# Nanobody substitutions against an OB-fold protein from Naumannella halotolerans

The target is an OB-fold nucleic acid binding protein from *Naumannella halotolerans*.

Target sequence: MVTGVITRLAEKRTDHDEPWAIMEITDETGAIDVLVFPLAHARTQWNGLASGARVQVFGNVSDRPDAVPEIAAKAVSSRLPEESEGRKDA

Starting nanobody, numbered sequentially along the chain: QVQLQESGGGLVQPGGSLRLSCAASGTTIRDYDLGWYRQAPGKERELVASILFGDSSIYAESVEGRFTISRDNVKNTLYLQMNSLKPEDTAMYYCRDYDTNSWGQGTQVTVSS

Here is the predicted structure of the unmutated complex.
Amino acid sequence: MVTGVITRLAEKRTDHDEPWAIMEITDETGAIDVLVFPLAHARTQWNGLASGARVQVFGNVSDRPDAVPEIAAKAVSSRLPEESEGRKDA
Amino acid sequence: QVQLQESGGGLVQPGGSLRLSCAASGTTIRDYDLGWYRQAPGKERELVASILFGDSSIYAESVEGRFTISRDNVKNTLYLQMNSLKPEDTAMYYCRDYDTNSWGQGTQVTVSS
Repeated sequence: MVTGVITRLAEKRTDHDEPWAIMEITDETGAIDVLVFPLAHARTQWNGLASGARVQVFGNVSDRPDAVPEIAAKAVSSRLPEESEGRKDA
Repeated sequence: QVQLQESGGGLVQPGGSLRLSCAASGTTIRDYDLGWYRQAPGKERELVASILFGDSSIYAESVEGRFTISRDNVKNTLYLQMNSLKPEDTAMYYCRDYDTNSWGQGTQVTVSS
């Protein structure tokens, strides 16, 4: 899970005319690009998600330390989840 | 253990074509989100194309209309057909499996007159 402020959001279309998005989120440690492919895009509540909005992103982060970090989102939300303790993996 | 192996790179003249392959082992690529990236010397790695669940595709603007991403689920292989190649396409090309978060080691494409 990664959290930050949206600093760039671009809406795009696939060759099948499905919406998807690229966003950049930034915190005090740096910026990361986020790919929101069509399934995750369709599940996301986009109201209020624009530049300046605070978001959390669940997904697979690139594990190449010699490259700019990037995440393929599985879920995007405008709030941090309220988790009492470790979940499944705890 | 998931492994991705790119092949098909080489030296080609401007206007030429190449087909890159990314053979996967240790997992199936059926219905996975997969992509091709490239990195030229002195530049950041960039997304070139992805093929997604349902076989829809996305492309960087710089390659749209010239490159085609595809997959063969029987051979468990991802492809990138590159046509009308330009010197700007010179880079190391990498495949990525977004679902397992795996990368190949890369194949070099050089477009030079």

All structures and binding effects described here are inferred by computation, not observed in experiments.

## R96H

The substitution R96H, in the binder's CDR3, ranks better than the starting design, and the mutant becomes the running best. Arg96 forms a salt bridge with Glu70 on a target strand, whereas His96 only grazes the target's Ser62. Losing an ion pair would ordinarily seem costly, so the contacts do not explain the gain. One possibility is that the compact ring fits more easily than a long, charged chain.

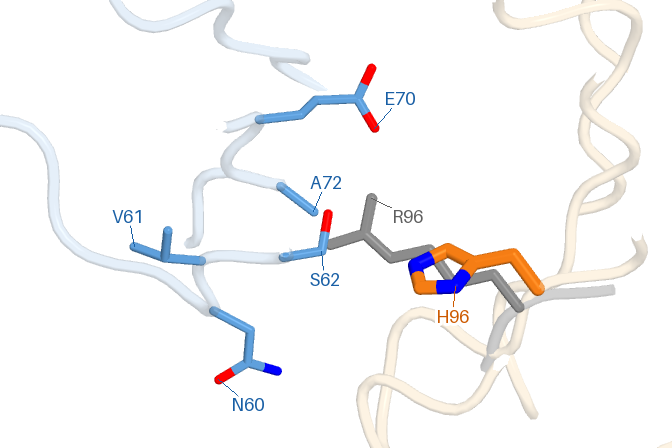
R96H near target Asn60, Val61, Ser62, Glu70 and Ala72, with the old side chain in gray, the new one in orange and target residues in blue. Each close-up shows one of several predicted models, with close polar atoms joined by dashes; some don't hold up in repeat predictions, and the text doesn't count them.

## S57G

With S57G in CDR2, computed binding goes up, and the substitution is carried forward. Serine and glycine both hydrogen bond through their backbone to Asp15 in a target loop, so that pairing needs no side chain. The neighboring binder residue Ser56 gains contact with the target's Thr14 and a hydrogen bond to His16. Glycine's conformational freedom may let CDR2 settle more closely against the target.

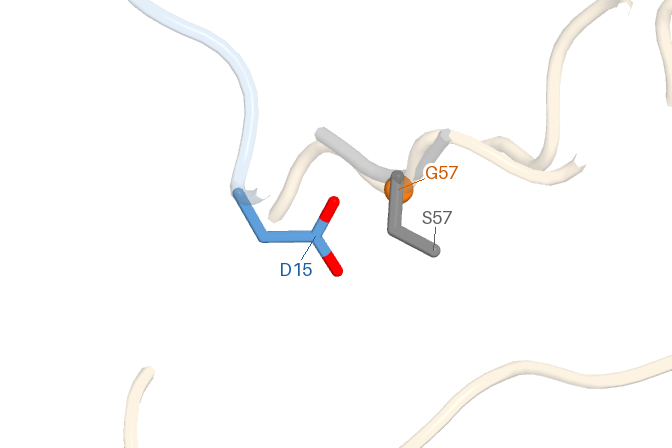
S57G beside the target's Asp15.

## Y59W

Y59W, also in CDR2, underperforms the running best in silico and is set aside. Tyr59 lies at the fringe of the interface, just brushing the target's Asp15, and tryptophan presses more fully against that residue. The added contact brings no benefit, perhaps because a largely nonpolar indole is a poor partner for a carboxylate that favors water.

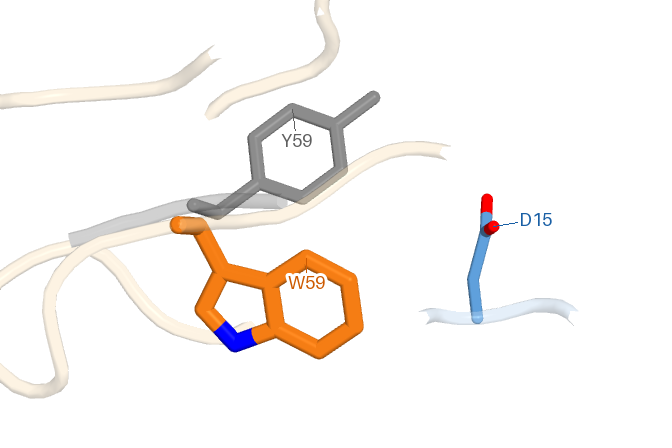
Y59W with target residue Asp15.

## D33G

The CDR1 substitution D33G comes out far behind in the prediction and is dropped. Asp33 rests against the target's Phe37, while glycine keeps no lasting contact and the nanobody moves to a different position on the target. The aspartate side chain may therefore help set the binding orientation.

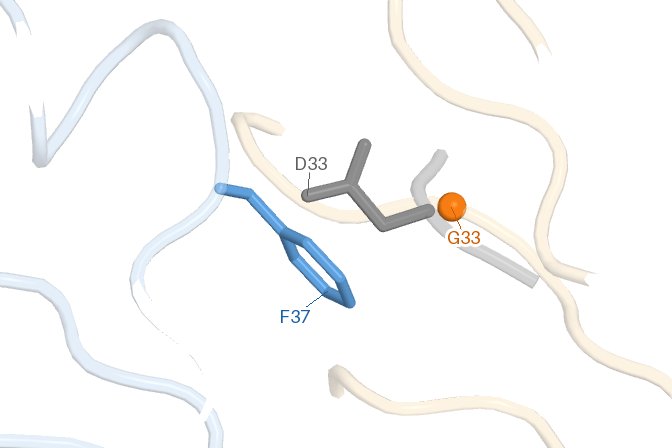
D33G next to the target's Phe37.

## Y98I

Y98I, in CDR3, is expected to reduce affinity sharply and is not kept. Tyr98 spreads across the target's Leu35, Phe37 and Ala72, and its backbone hydrogen bonds to Asn60. Isoleucine retains only the contact with Phe37. Hydrophobicity alone seems insufficient here, since a short, branched side chain cannot cover the patch as a broad ring does.

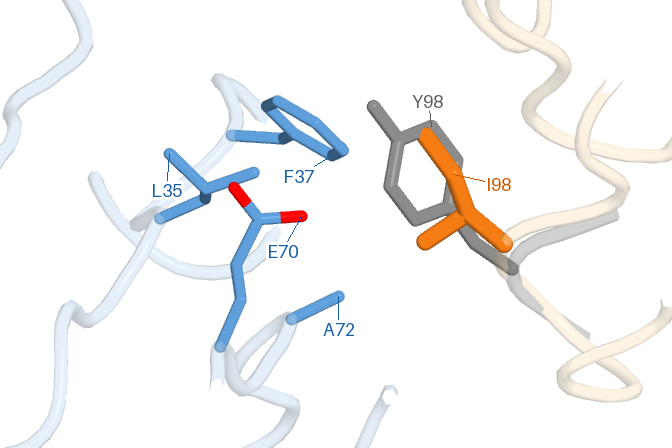
Y98I among target Leu35, Phe37, Glu70 and Ala72.

## L52E

The CDR2 mutant L52E ranks worse, leaving the running best unchanged. Leu52 lies against the target's Phe37 and Pro38. Glutamate keeps those contacts, reaches Leu39 and hydrogen bonds to its backbone. Elsewhere, the binder's Asp33 gains a salt bridge with target Lys74, while its Tyr37 no longer leans on target Glu70. The new polar interactions probably fail to repay the cost of drawing a charge out of water onto a nonpolar surface.

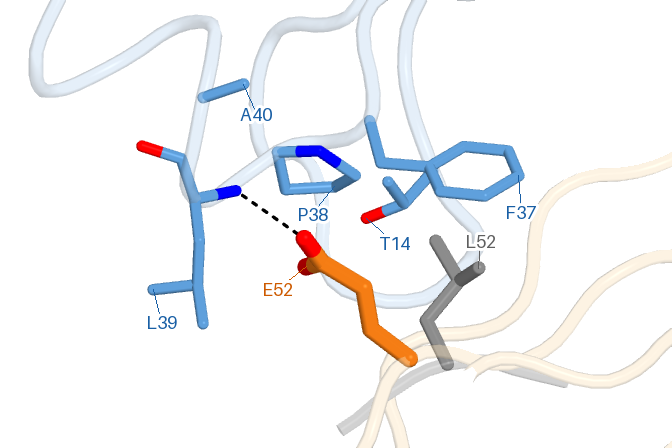
L52E with target Thr14, Phe37, Pro38, Leu39 and Ala40.

## H96R

H96R restores the original CDR3 residue, and computed binding goes down, so histidine stays. The salt bridge to the target's Glu70 returns, but the framework contacts change. The binder's Arg45 comes close to the like-charged target Arg64, its Tyr37 loses contact with Arg64, and its Gln39 loses a hydrogen bond to Asp66. Arginine at position 96 may buy its ion pair at the expense of the fit against this target loop.

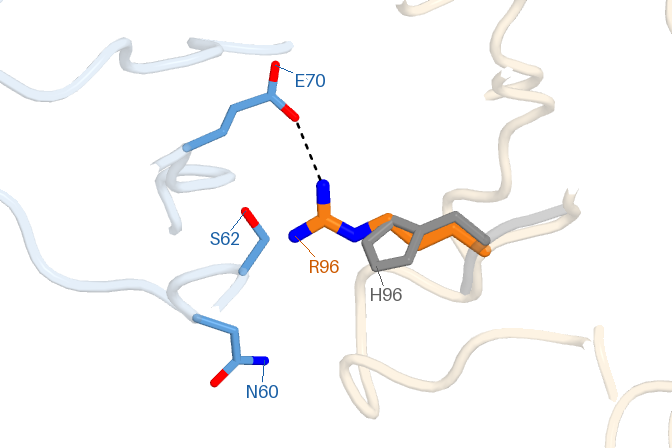
H96R near target Asn60, Ser62 and Glu70.

## D33F

D33F, in CDR1, underperforms by a wide margin in silico and is discarded. A phenylalanine might be expected to stack with the target's Phe37, yet it forms no persistent target contact where aspartate had one. The binder's Asn101 also loses its hydrogen bond to the backbone of target Val61. Taken with the glycine mutant, this suggests that aspartate has a size or polarity that suits the site.

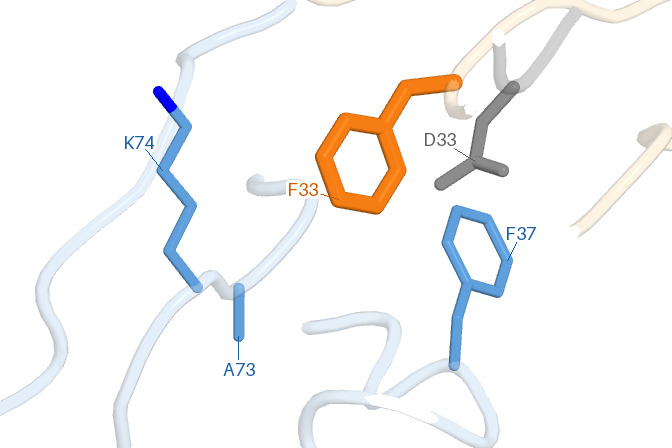
D33F with target Phe37, Ala73 and Lys74.

## G54Y

The CDR2 substitution G54Y is expected to enhance affinity, and it joins R96H and S57G in the running best. Gly54 makes only glancing contact with the target's His16. Tyrosine lies along Glu18 on a target strand and hydrogen bonds to it, a natural pairing for a ring bearing a hydroxyl donor. The binder's Ser50 also gains contact with target Phe37. These additions appear to outweigh the packing that Ser56 loses against Thr14 and His16.

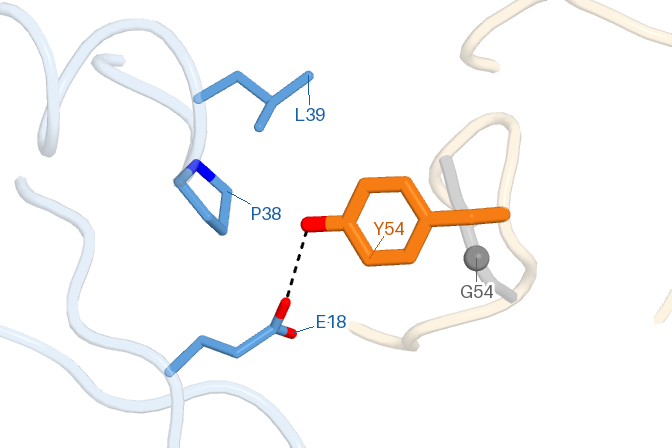
G54Y beside target Glu18, Pro38 and Leu39.

## H96S

H96S, in CDR3, ranks far worse than the running best and is not retained. The light contact between histidine and the target's Ser62 disappears. The binder's Arg45 leaves target Pro65 and comes up against Arg64, bringing positive charges together as in the arginine mutant. Since both a longer and a smaller residue do worse, histidine may offer the intermediate bulk that keeps the neighboring framework well seated.

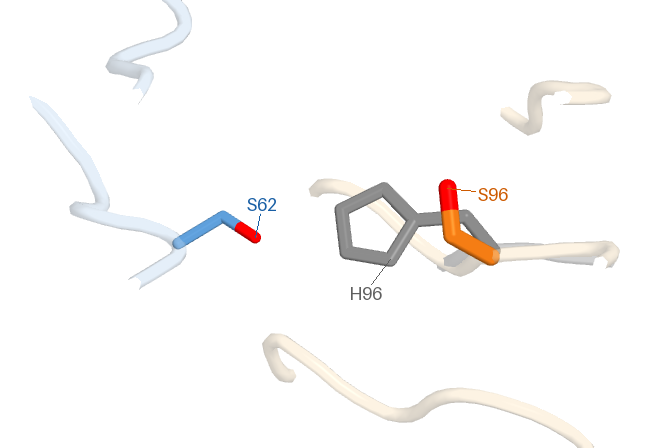
H96S near the target's Ser62.

## Y54R

Computed binding goes down steeply with Y54R in CDR2, so tyrosine remains. Arginine could in principle pair with the target's Glu18, but in the model it only skims His16, much as glycine did. The tyrosine's interactions with Glu18 are lost, as is the hydrogen bond from binder Ser56 to His16. A rigid ring probably presents a donor to Glu18 more reliably than a flexible, charged chain.

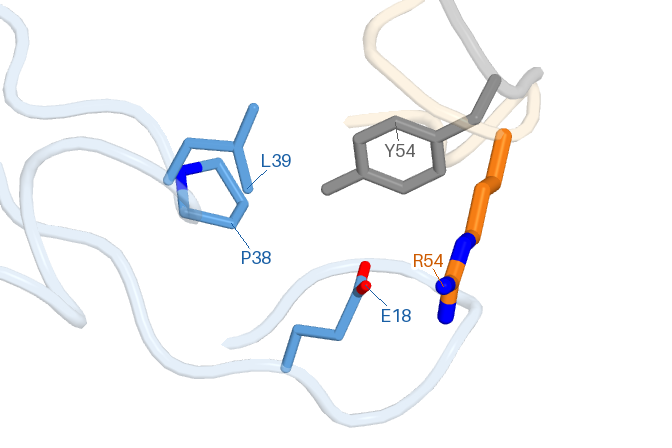
Y54R with target Glu18, Pro38 and Leu39.

## S56G

The CDR2 mutant S56G comes out far behind in the prediction and is left aside. Ser56 hydrogen bonds to the target's His16 and Glu18, whereas glycine has only marginal contact with Asp15 and His16. Unlike position 57, this position seems to depend on its side chain, with the small hydroxyl tying CDR2 to a polar part of the target.

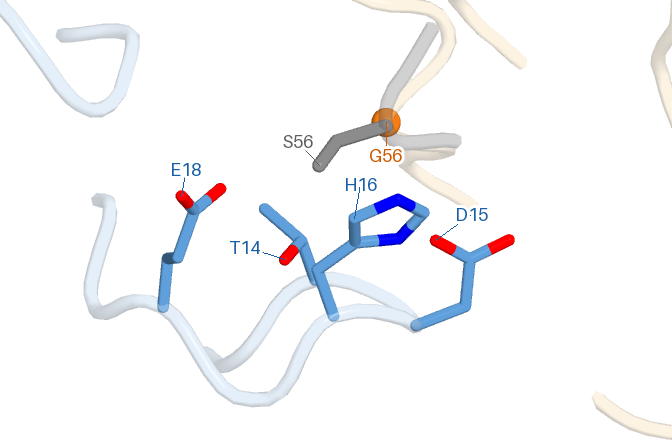
S56G alongside target Thr14, Asp15, His16 and Glu18.

## I58L

I58L, in CDR2, ranks about level with the running best, which keeps its isoleucine. Both isomers nestle against the target's Thr14, Trp20 and Phe37. Elsewhere the changes go both ways: binder Asn101, for example, trades a hydrogen bond to the backbone of target Val61 for one to that of Asp63. This largely hydrophobic site appears to accept either branching pattern at this size.

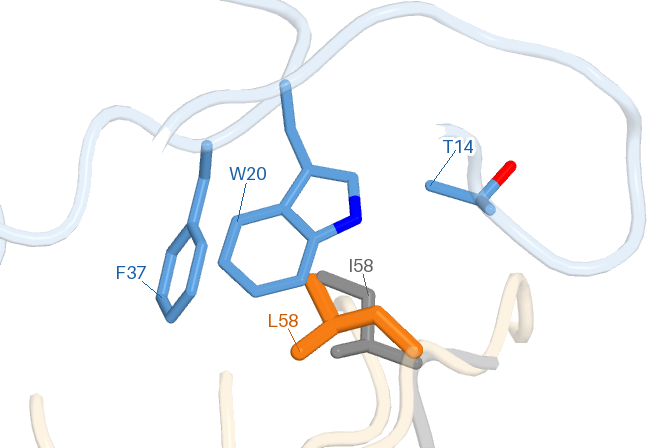
I58L against target Thr14, Trp20 and Phe37.

## G57V

A large reduction in affinity is expected from G57V in CDR2, and glycine is retained. Valine preserves the backbone hydrogen bonding to the target's Asp15 and adds packing against it, so the local contacts do not account for the loss. Because glycine also beats serine, the loop may need a backbone shape that side chains disfavor, especially one branched as close to the main chain as valine's.

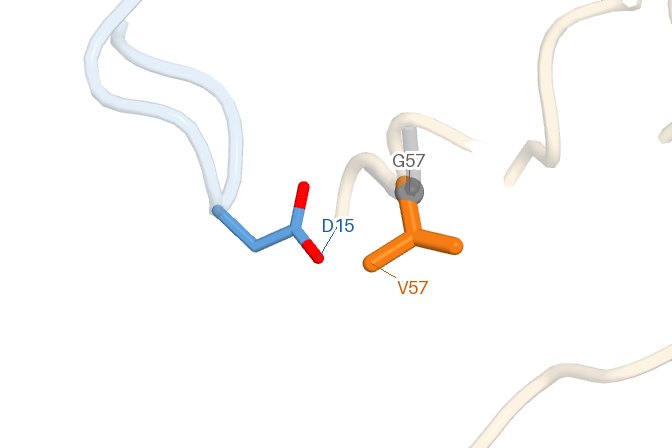
G57V beside the target's Asp15.

## Y59N

The CDR2 substitution Y59N underperforms in silico and is not adopted. Asparagine gives up the faint contact between tyrosine and the target's Asp15, and farther away the binder's Arg45 moves near the like-charged target Arg64. With tryptophan also ranking worse, the amount of contact with Asp15 explains little. Tyrosine may instead support the nanobody's own structure.

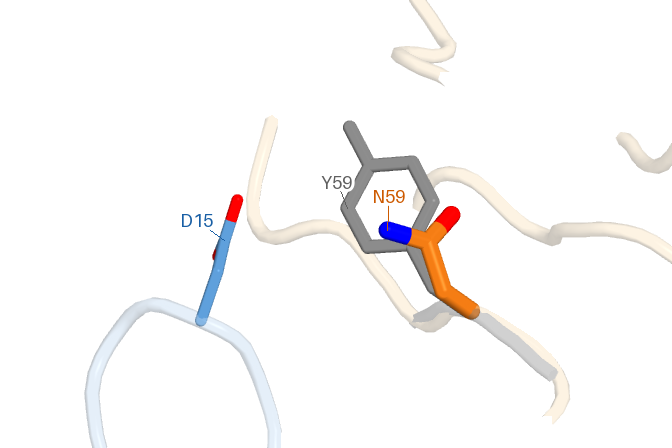
Y59N with target residue Asp15.

## I58P

I58P, in CDR2, ranks far worse and is dropped. Isoleucine fills the space by the target's Thr14, Trp20 and Phe37, but the proline mutant cannot be placed on the target with confidence, so its contacts are unknown. Unlike leucine, proline has little reach, lacks an amide hydrogen and constrains the backbone, which could disturb the adjacent pairing of Gly57 with target Asp15.

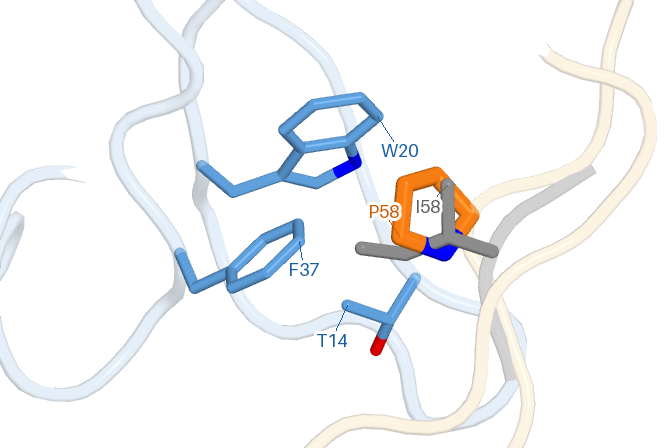
I58P, overlaid on the earlier design's pose, with target Thr14, Trp20 and Phe37.

## S56Q

With S56Q in CDR2, computed binding goes down markedly, and serine stays. No reliable binding arrangement emerges, so it is unclear whether glutamine could replace serine's hydrogen bonds to the target's His16 and Glu18. Read alongside the glycine mutant, the result suggests a need for a polar group held close to the backbone, with glutamine probably too long.

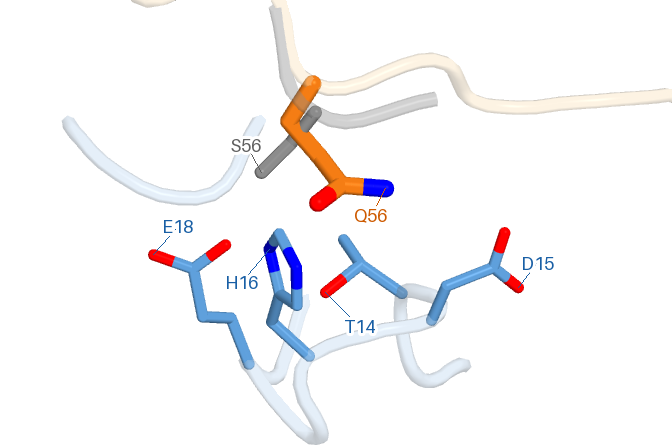
S56Q near target Thr14, Asp15, His16 and Glu18.

## Y98G

The CDR3 mutant Y98G comes out far behind in the prediction and is not carried forward. Glycine removes the ring that covers the target's Leu35, Phe37 and Ala72, and the model finds no trustworthy placement for the nanobody. Together with the isoleucine mutant, this points to Tyr98 as an anchor of the interface.

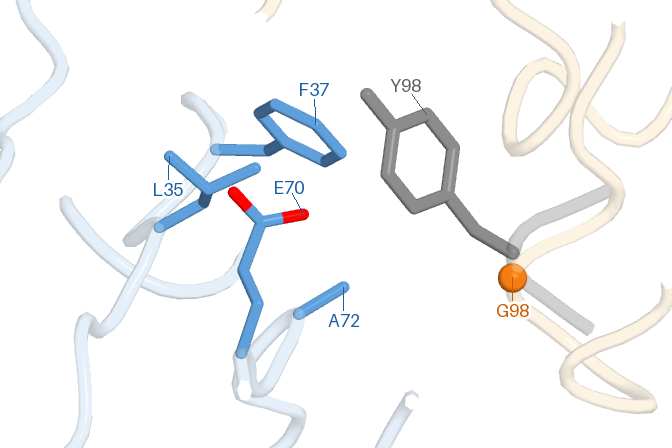
Y98G, overlaid on the earlier design's pose, with target Leu35, Phe37, Glu70 and Ala72.

## The final design

The best design overall combines R96H, S57G and G54Y. It ranks far better than the starting nanobody, and its interface is predicted with moderate confidence.

Final sequence: QVQLQESGGGLVQPGGSLRLSCAASGTTIRDYDLGWYRQAPGKERELVASILFYDSGIYAESVEGRFTISRDNVKNTLYLQMNSLKPEDTAMYYCHDYDTNSWGQGTQVTVSS

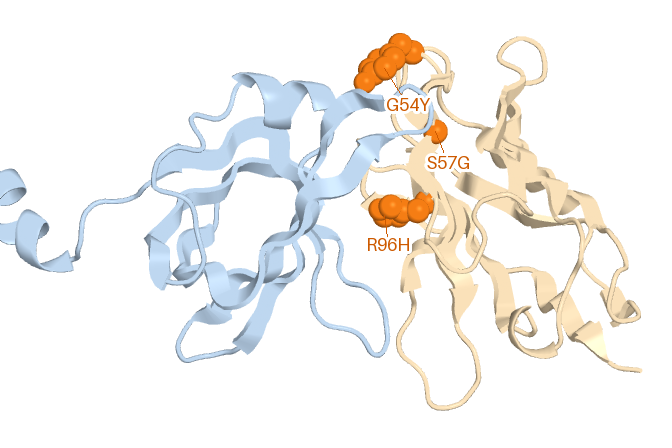
The whole final complex, with the target in pale blue, the binder in pale orange and the side chains that differ from the start as orange spheres.

## What this target wants from a binder

The predictions favor a binder that surrounds the target's Phe37 and the nearby nonpolar surface. On the binder, that means a broad aromatic ring at 98, isoleucine or leucine at 58, leucine over a charged residue at 52, and aspartate at 33.

Along the target's polar stretch from Asp15 to Glu18, they favor tyrosine at binder position 54, a small hydroxyl at 56 and glycine at 57, with tyrosine kept at 59. Histidine is preferred at 96, where it accompanies framework contacts from Tyr37, Gln39, Glu44 and Arg45 to the target segment from Arg64 to Glu70.

The predictions disfavor shrinking Tyr98, removing or lengthening the side chain of Ser56, adding a side chain at 57, placing proline at 58 and using arginine at 54 or 96. An extra salt bridge or added contact is no assurance of better computed binding when it unsettles the fit nearby.